# Antibody mutations against an archaeal ubiquitin-like domain-containing protein

Target sequence: METDIEVVNARDGTSLRVDMSDDCTVDSVRKIVEEYWGERAGTYLLRNGTDIISDDTPLVGGETYYVVPMPSVSR

Starting Fv, numbered sequentially along each chain: VH: EVKLEESGGGLVQPGGSMKLSCATSGFTDDDYAMDWVRQSPEKGLEWVAEIEKEEYFYATYYAESVKGRFTISRDDSKRRVYLQMNTLRAEDTGIYYCTGPDQEPGPPAYWGQGTLVTVSA VL: DVVMTQTPLSLPVSLGNQASISCRSSQSLPRRVQILNRHWYLQKPGQSPKLLIYKIDKRSSGVPDRFSGSGSGTDFTLKISRVEAEDLGVYFCSQGMKDPPTFGSGTKLEIK

The predicted pose of the binder on its target:
């Protein structure tokens, strides 16, 4: 049973392994994304498979979460 | 089966120009960025340039050491990637490899045999 | 930017013995985070580099299972359980995917 998650930058495939030994929330992942990739909340979506991850979603060990650029606000 | 074959290297004087070509086959043509990486005794393996796939509008990226002097391009209909090298310097001497990933996105997995570029008076 | 430091620079080994090569990245890590974009290449004399291991521990297609990778923190290691003559050459660690890759200086694996 894995206690880590994988966080993947969907553009370039850069992958992080994040230790969930402390209670890890989506907010914790967003801070890591900002610290490592410089991407602010609101500029991307988090996805697991086809599911968009909300800030209240519990993270699951062994799962992979994708950082996906926000769908265009363009016309 | 992915195959990459570089050509166009040779001897050139400082300040000169040279165009490298990479024949590509076996890739699906809408999924891969392509890169040039060079190797020299003094600097080892050094990334040079990348050109994105059509989905990313063939965006190009360059190492700071070659920016403004080198231009990467591709012609998907001819299955070729090119590197135009202008204002060549002695430190540009090396073996130039064309590279591509096994899975997109991924690290350089497929490498050609390389073509030698020698910049010498 | 990221410096990849390989050790040892030269590794003489007897055929059939184990070899171990280490690489350390200079990149600082956020707490509880490991960066998985770390890879190993082999370059045999007169040949281009060949990808062996990607994402720390995944073998590239066609790579024998005597090659294995592992990592902890900023360090990652390539092990060859039983060295064969075909394994000789220079091993490079690297980091990066589509971002510009950076490469270590190389470790020459040679017969003692």
């Amino acid at each position: 049973m894995e206690t880590d998650i994988e966080v993947v930058n969907a553009r370039d495939g850069t992958s992080l392994r994040v230790d969930m030994s402390d209670d890890c929330t989506v907010d914790s992942v967003r801070k890591i994304v900002e610290e490592y990739w410089g991407e602010r909340a609101g500029t991307y979506l988090l996805r697991n498979g086809t599911d968009i991850i909300s800030d209240d979603t519990p993270l699951v060990g062994g799962e992979t979460y994708y950082v996906v650029p926000m769908p265009s606000v363009s016309r | 089966e992915v195959k990459l074959e570089e050509s166009g290297g040779g001897l050139v004087q400082p300040g000169g120009s040279m165009k490298l070509s990479c024949a590509t086959s076996g890739f699906t043509d809408d999924d891969y960025a392509m890169d040039w990486v060079r190797q020299s005794p003094e600097k080892g393996l050094e990334w040079v340039a990348e050109i994105e796939k059509e989905e990313y509008f063939y965006a190009t990226y360059y190492a700071e050491s070659v920016k403004g002097r080198f231009t990467i391009s591709r012609d998907d209909s001819k299955r070729r990637v090119y590197l135009q090298m202008n204002t060549l310097r002695a430190e540009d001497t090396g073996i130039y490899y064309c590279t591509g990933p096994d899975q997109e996105p991924g690290p350089p997995a497929y490498w050609g045999q390389g073509t030698l570029v020698t910049v010498s008076a | 930017d990221v410096v990849m430091t390989q050790t040892p620079l030269s590794l003489p080994v007897s055929l059939g013995n184990q070899a171990s090569i280490s690489c350390r990245s200079s990149q600082s890590l956020p707490r509880r985070v490991q960066i998985l974009n770390r890879h190993w290449y082999l370059q045999k004399p007169g040949q281009s580099p060949k990808l062996l291991i990607y994402k720390i521990d995944k073998r590239s297609s066609g790579v024998p299972d005597r090659f294995s990778g592992s990592g902890s923190g900023t360090d990652f290691t390539l092990k060859i359980s039983r060295v064969e003559a075909e394994d000789l050459g220079v091993y490079f660690c690297s980091q990066g995917m589509k971002d510009p890759p950076t490469f270590g200086s190389g470790t020459k694996l040679e017969i003692k």

All structures and binding outcomes here are computed predictions, not assay results.

## 1. Light-chain p.Pro30Arg

Q: Pro30, in CDR-L1, rests against the target's helical Glu35 and Tyr36. With p.Pro30Arg, would the antibody hold on more firmly?

A: No, predicted binding is about the same, and the baseline stands. Arg30 keeps those contacts, reaches target Ile32, forms a salt bridge with Glu35 and hydrogen-bonds to Tyr36 through its backbone. The contacts do not explain the lack of gain.

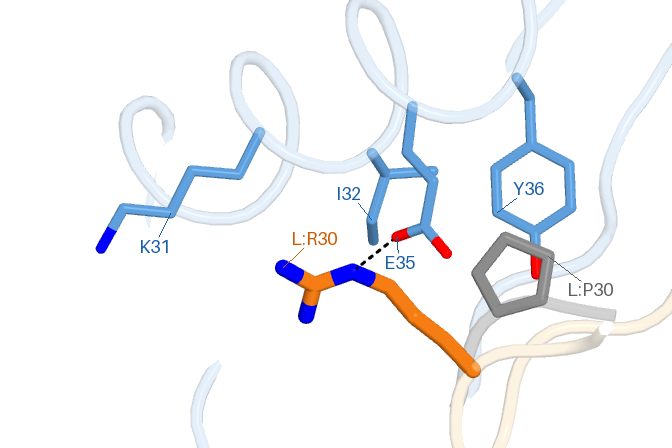
Light-chain p.Pro30Arg (old side chain gray, new orange) beside target Ile32, Glu35 and Tyr36 (blue). The close-ups each come from a single predicted structure, whose polar contacts are dashed; the text goes by what most predictions agree on, which may be fewer bonds.

## 2. Light-chain p.Val33Trp/p.Met97Ser

Q: Val33 packs against target Leu16 and Ile32, while Met97, in CDR-L3, grazes target Asp12, Gly13 and Thr14. Is p.Val33Trp/p.Met97Ser predicted to strengthen or weaken binding?

A: It is predicted to weaken it, and no reliable pose emerges. Tryptophan may crowd valine's hydrophobic niche, but neither mutation is tested alone.

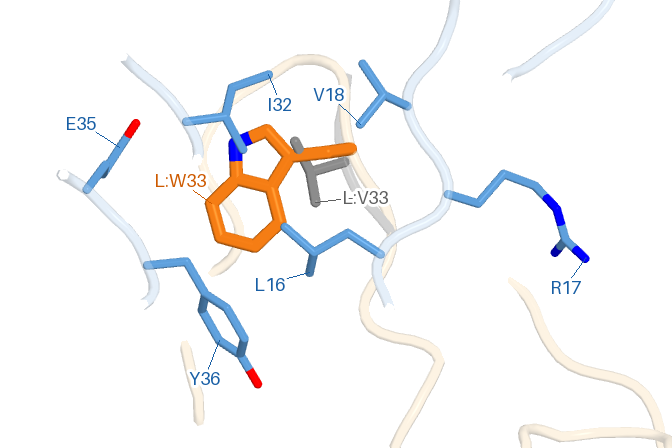
Light-chain p.Val33Trp with target Leu16, Val18, Ile32 and Tyr36.

## 3. Light-chain p.Pro30Lys/p.Lys55Leu

Q: Pro30 lies against target Glu35 and Tyr36, and Lys55, in CDR-L2, forms a salt bridge with target Glu6. Would binding suffer with p.Pro30Lys/p.Lys55Leu?

A: Yes, modelled binding suffers, and the antibody's placement is uncertain. Leucine cannot form that salt bridge, though Lys30 could also be responsible.

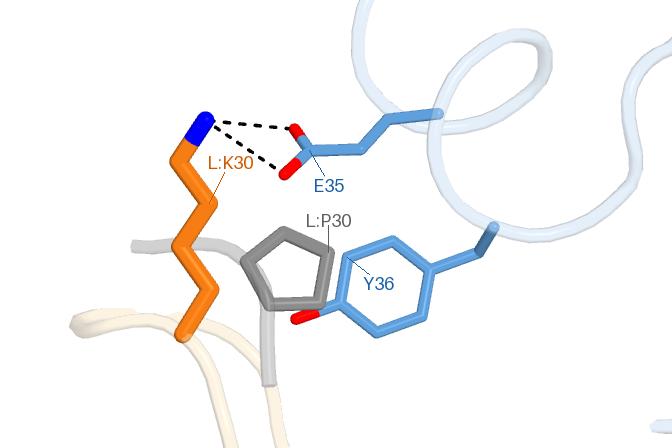
Light-chain p.Pro30Lys with target Glu35 and Tyr36.

## 4. Light-chain p.Arg32His/p.Leu36Ser

Q: Arg32 touches target Asp19, and their backbones hydrogen-bond. Leu36 pairs likewise with target Ser15 and packs across target Glu6, Ser15, Leu16 and Arg17. Does p.Arg32His/p.Leu36Ser sacrifice binding strength?

A: Yes, predicted strength falls, with no dependable pose. Serine may be too small to cover this strand surface, although the mutations are not separated here.

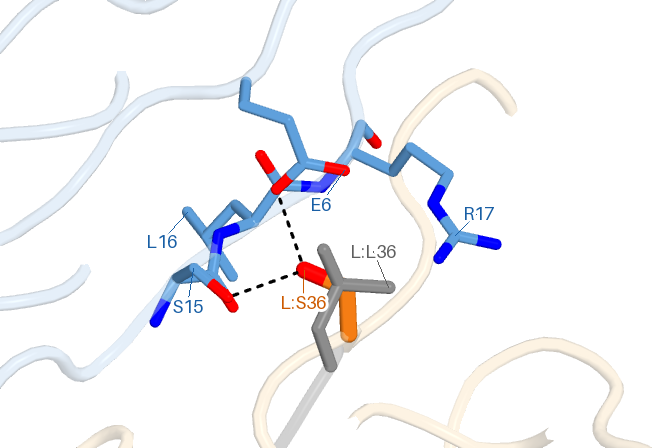
Light-chain p.Leu36Ser with target Glu6, Ser15, Leu16 and Arg17.

## 5. Light-chain p.Arg32His/p.Asp99Asn

Q: Arg32 lies against target Asp19, and Asp99, in CDR-L3, sits near the like-charged target Asp12. What is the likely effect of p.Arg32His/p.Asp99Asn?

A: No real change is predicted, so the baseline stays. His32 keeps the backbone bond, and Asn99 makes no lasting contact. This points toward Ser36 as the previous candidate's problem, unless relieved repulsion is masking a cost of histidine.

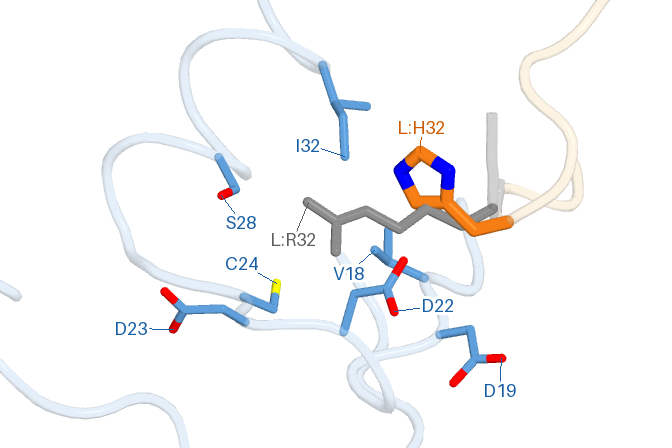
Light-chain p.Arg32His with target Val18, Asp19 and Asp22.

## 6. Light-chain p.Arg32Ala

Q: Suppose p.Arg32Ala shortens the side chain that packs against target Asp19. What happens to binding?

A: Computed binding decreases, and the model settles on no clear pose. Alanine can still make backbone bonds, so the side chain probably matters too, perhaps by offering polar groups to this acidic patch.

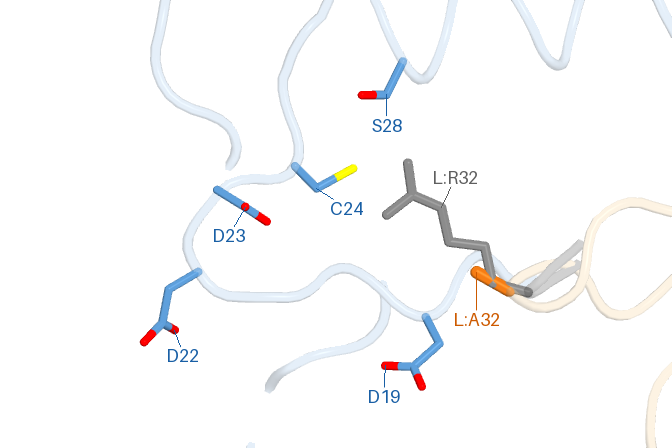
Light-chain p.Arg32Ala with target Asp19, Asp22 and Asp23.

## 7. Light-chain p.Arg32Asn

Q: If p.Arg32Asn replaces that same arginine beside target Asp19, would the antibody hold on more firmly?

A: Yes, it is predicted to, and this candidate becomes the baseline. Asn32 keeps the backbone pairing and adds a side-chain hydrogen bond to Asp19's backbone. A short amide seems to secure the strand edge without needing a charge.

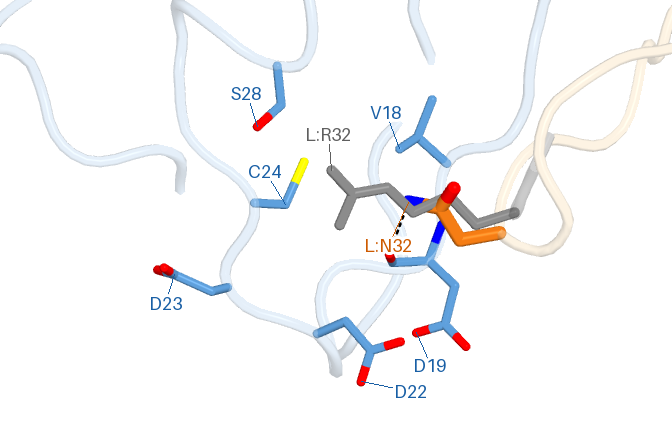
Light-chain p.Arg32Asn with target Val18, Asp19 and Asp22.

## 8. Light-chain p.Leu36Ile

Q: Leu36 spans target Glu6 and the strand from Ser15 to Arg17. Is p.Leu36Ile predicted to strengthen or weaken binding?

A: It is predicted to weaken it greatly, leaving no trustworthy pose. Isoleucine is equally large but branches nearer the backbone, which suggests that shape matters here.

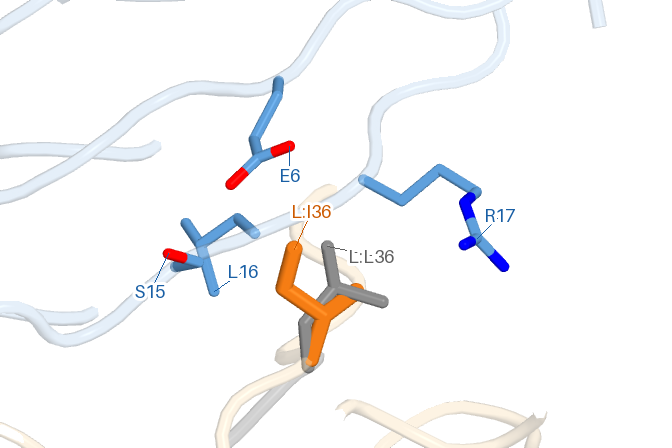
Light-chain p.Leu36Ile laid onto the earlier design's pose, with target Glu6, Ser15, Leu16 and Arg17.

## 9. Light-chain p.Leu36Tyr

Q: Would binding suffer if p.Leu36Tyr put an aromatic ring where leucine covers that strand?

A: Yes, predicted binding suffers. The pose shifts, and Tyr36 retains only its packing and backbone bond with target Ser15. Light-chain Gln34 loses a hydrogen bond to target Arg17, and light-chain Lys55 its bridge to target Glu6. Heavy-chain Glu50 and Tyr61 pick up target Arg11, apparently too little to offset a poorly fitting ring.

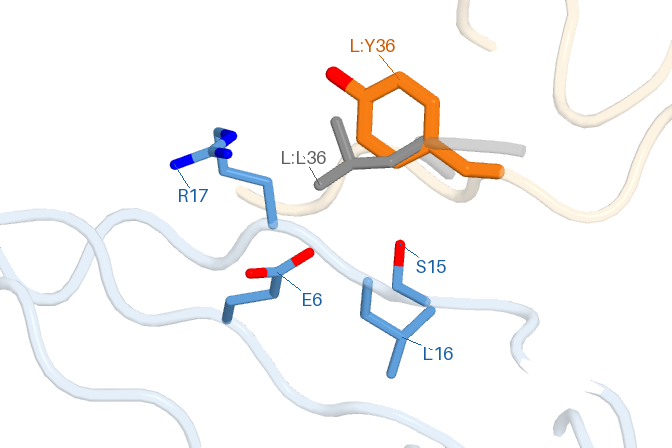
Light-chain p.Leu36Tyr with target Glu6, Ser15, Leu16 and Arg17.

## 10. Light-chain p.Leu36Trp

Q: Does p.Leu36Trp, placing a larger ring at leucine's site on target Ser15 to Arg17, sacrifice binding strength?

A: Yes, the predicted loss is large, and no pose is convincing. With isoleucine and tyrosine also losing, this site appears to need leucine's particular outline.

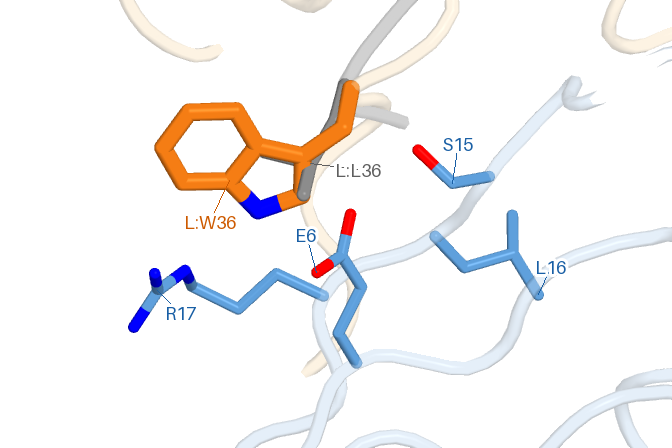
Light-chain p.Leu36Trp with target Glu6, Ser15, Leu16 and Arg17.

## 11. Light-chain p.Pro30Arg

Q: In the Asn32 baseline, Pro30 has no consistent target contact. What is the likely effect of p.Pro30Arg now?

A: A gain is predicted, making this the new baseline. Arg30 again packs against target Ile32, Glu35 and Tyr36, with the same salt bridge and backbone bond. Light-chain Val33 and Met97 also reach target Tyr36, and Met97 meets target Trp37, while CDR-L3 loses packing on target Asp12 and Gly13. Arginine may help this time because the proline it replaces no longer engages the helix.

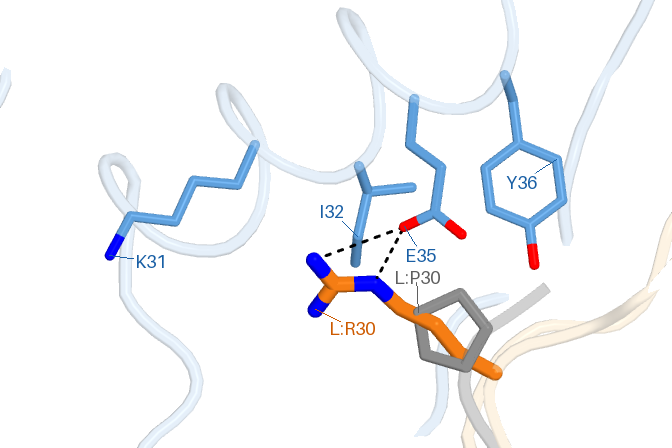
Light-chain p.Pro30Arg with target Lys31, Ile32, Glu35 and Tyr36.

## 12. Light-chain p.Gly96Leu

Q: Gly96, in CDR-L3, only brushes target Thr14. Suppose p.Gly96Leu is introduced: what happens to binding?

A: Modelled binding decreases. Leu96 still just skims Thr14, though light-chain Lys98 gains a hydrogen bond to target Glu35's backbone. The contacts do not explain the loss; the loop may need glycine's flexibility.

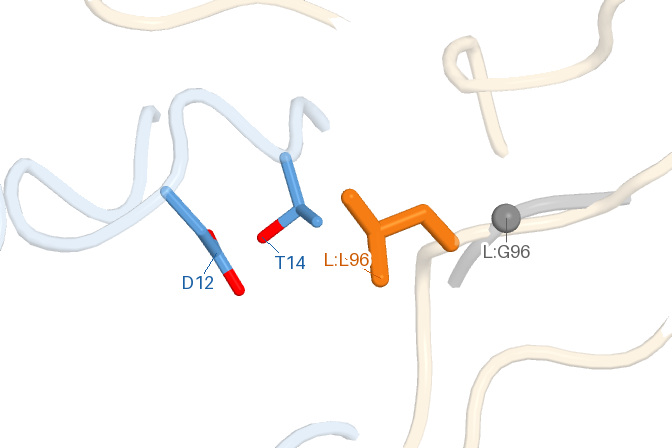
Light-chain p.Gly96Leu with target Asp12 and Thr14.

## 13. Heavy-chain p.Gln103Arg

Q: Gln103, in CDR-H3, makes no regular contact with the target. Would p.Gln103Arg give a firmer hold?

A: No, the predicted hold is about as firm, and the baseline is kept. Light-chain Met97 slips off target Tyr36, while Arg103 finds no partner, probably being too distant.

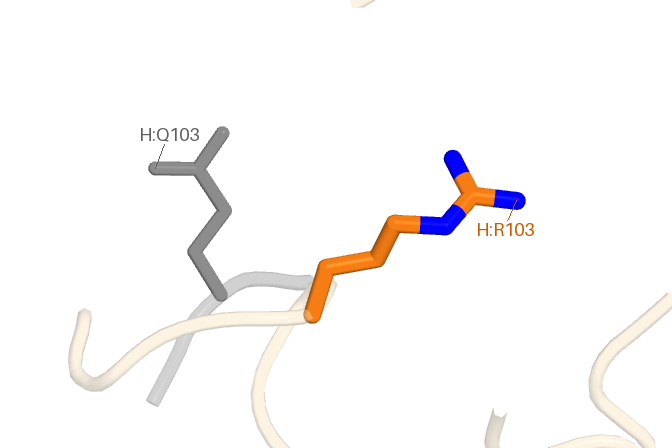
Heavy-chain p.Gln103Arg, with the old binder laid onto the new pose and no target residue near enough to draw.

## 14. Light-chain p.Met97Leu/p.Lys98Leu

Q: Met97 packs against target Thr14, Leu16, Tyr36 and Trp37, while Lys98 grazes target Glu35 and Tyr36. Is p.Met97Leu/p.Lys98Leu predicted to strengthen or weaken binding?

A: It is predicted to strengthen it, and both mutations enter the baseline. Leu97 adds target Ser15 to methionine's contacts, and Leu98 settles on Tyr36. Light-chain Leu29, Val33 and Lys55 gain contacts with target Glu35, Val18 and the Gly13 backbone, respectively. Nonpolar side chains plausibly suit this aromatic patch, but neither leucine can be credited alone.

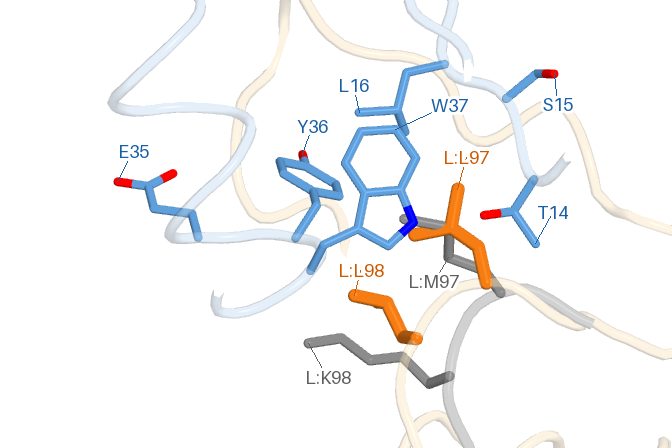
Light-chain p.Met97Leu/p.Lys98Leu with target Thr14, Leu16, Tyr36 and Trp37.

## 15. Light-chain p.Arg30Lys

Q: Arg30 bridges to target Glu35 and packs against target Ile32 and Tyr36. Would binding suffer with p.Arg30Lys?

A: Yes, predicted binding suffers badly. Lys30 keeps the salt bridge and backbone bond but packs only against Glu35. Light-chain Leu29, Val33 and Lys55 lose their latest contacts, though Lys55 regains target Glu6. Charge alone seems insufficient; arginine's broad guanidinium group may fit the helix better.

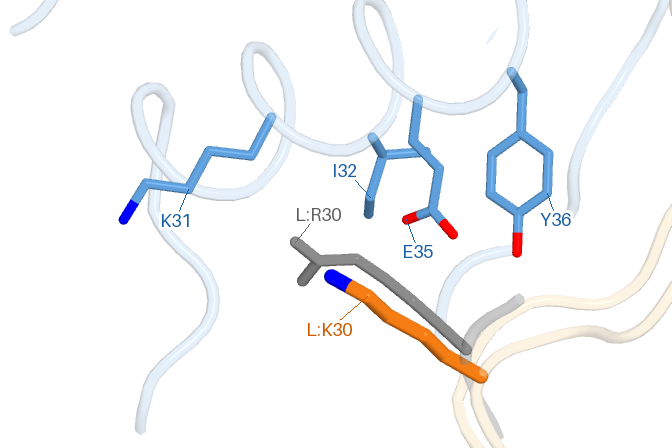
Light-chain p.Arg30Lys with target Ile32, Glu35 and Tyr36.

## 16. Light-chain p.Ile35Asn/p.Asn37Gly

Q: Ile35 leans on target Tyr36, while Asn37 touches target Thr14 and hydrogen-bonds to target Ser15's backbone. Does p.Ile35Asn/p.Asn37Gly sacrifice binding strength?

A: Yes, computed strength drops sharply. Both new residues merely skim the target strand, and light-chain Asn32 loses its side-chain bond to target Asp19. Heavy-chain contacts rearrange around target Arg11. Lost packing and lost hydrogen bonding may both contribute, but their shares are unknown.

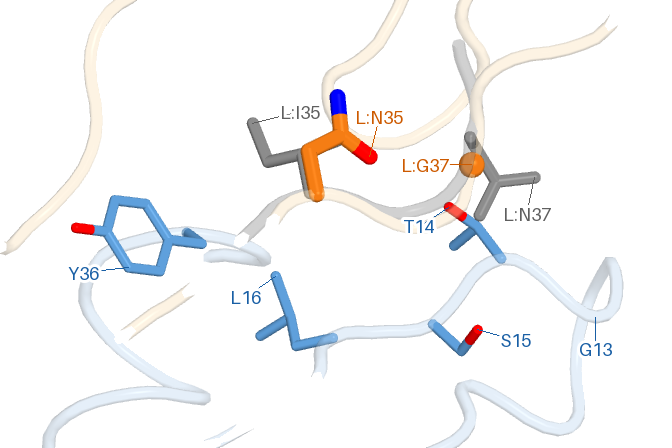
Light-chain p.Ile35Asn/p.Asn37Gly with target Thr14, Ser15, Leu16 and Tyr36.

## 17. Heavy-chain p.Glu50Ala

Q: Glu50, in CDR-H2, makes only glancing contact with target Arg11. What is the likely effect of p.Glu50Ala?

A: A large loss is predicted. Ala50 has no stable contact. Light-chain Val33 and Leu97 leave target Val18 and Ser15, and light-chain Lys55 trades target Gly13 for Glu6. So faint an original contact hardly explains the drop; Glu50 may attract Arg11 from a distance or support neighboring loops.

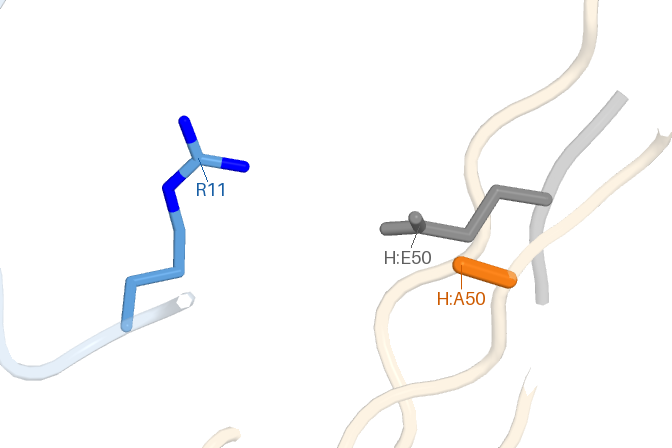
Heavy-chain p.Glu50Ala with target Arg11.

## The resulting design

The best design is candidate 14, carrying light-chain p.Pro30Arg/p.Arg32Asn/p.Met97Leu/p.Lys98Leu. It is predicted to bind far better than the starting antibody, and its interface is modelled with confidence.

Final sequence: VH: EVKLEESGGGLVQPGGSMKLSCATSGFTDDDYAMDWVRQSPEKGLEWVAEIEKEEYFYATYYAESVKGRFTISRDDSKRRVYLQMNTLRAEDTGIYYCTGPDQEPGPPAYWGQGTLVTVSA VL: DVVMTQTPLSLPVSLGNQASISCRSSQSLRRNVQILNRHWYLQKPGQSPKLLIYKIDKRSSGVPDRFSGSGSGTDFTLKISRVEAEDLGVYFCSQGLLDPPTFGSGTKLEIK

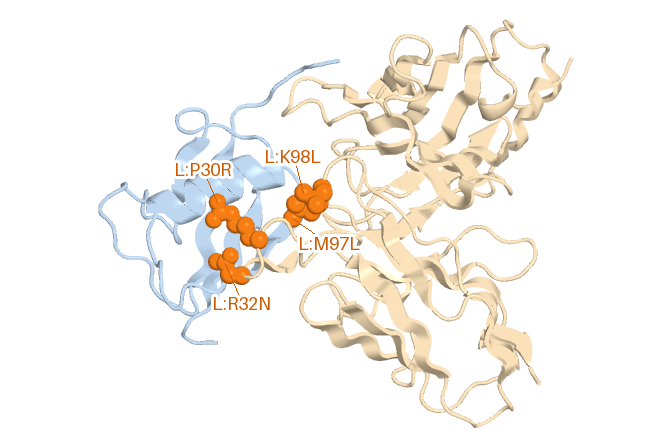
The final complex, with the target pale blue, the antibody pale orange and the changed side chains as orange spheres.

## What this target wants

The predictions favor a CDR-L1 that pairs with the target strand from Ser15 to Asp19 through the backbones of light-chain Asn32, Gln34 and Leu36. Light-chain position 32 does best with a short amide and position 36 with leucine, while light-chain Asn37 adds a hydrogen bond.

Against the target's helix, they favor light-chain Arg30, alongside Asn32, supplying both charge and packing. Aliphatic side chains at light-chain 33, 35, 97 and 98 cover the patch around target Leu16 and Tyr36. On the heavy chain, Glu52 and Tyr56 engage target Arg11, and the nearby Glu50 is best retained.

On the light chain, the predictions disfavor lysine at 30, alanine at 32, isoleucine or aromatic rings at 36, and leucine in place of Gly96. Keeping a residue's charge or size is no guarantee of keeping its predicted binding, and even lightly touching residues can be costly to change.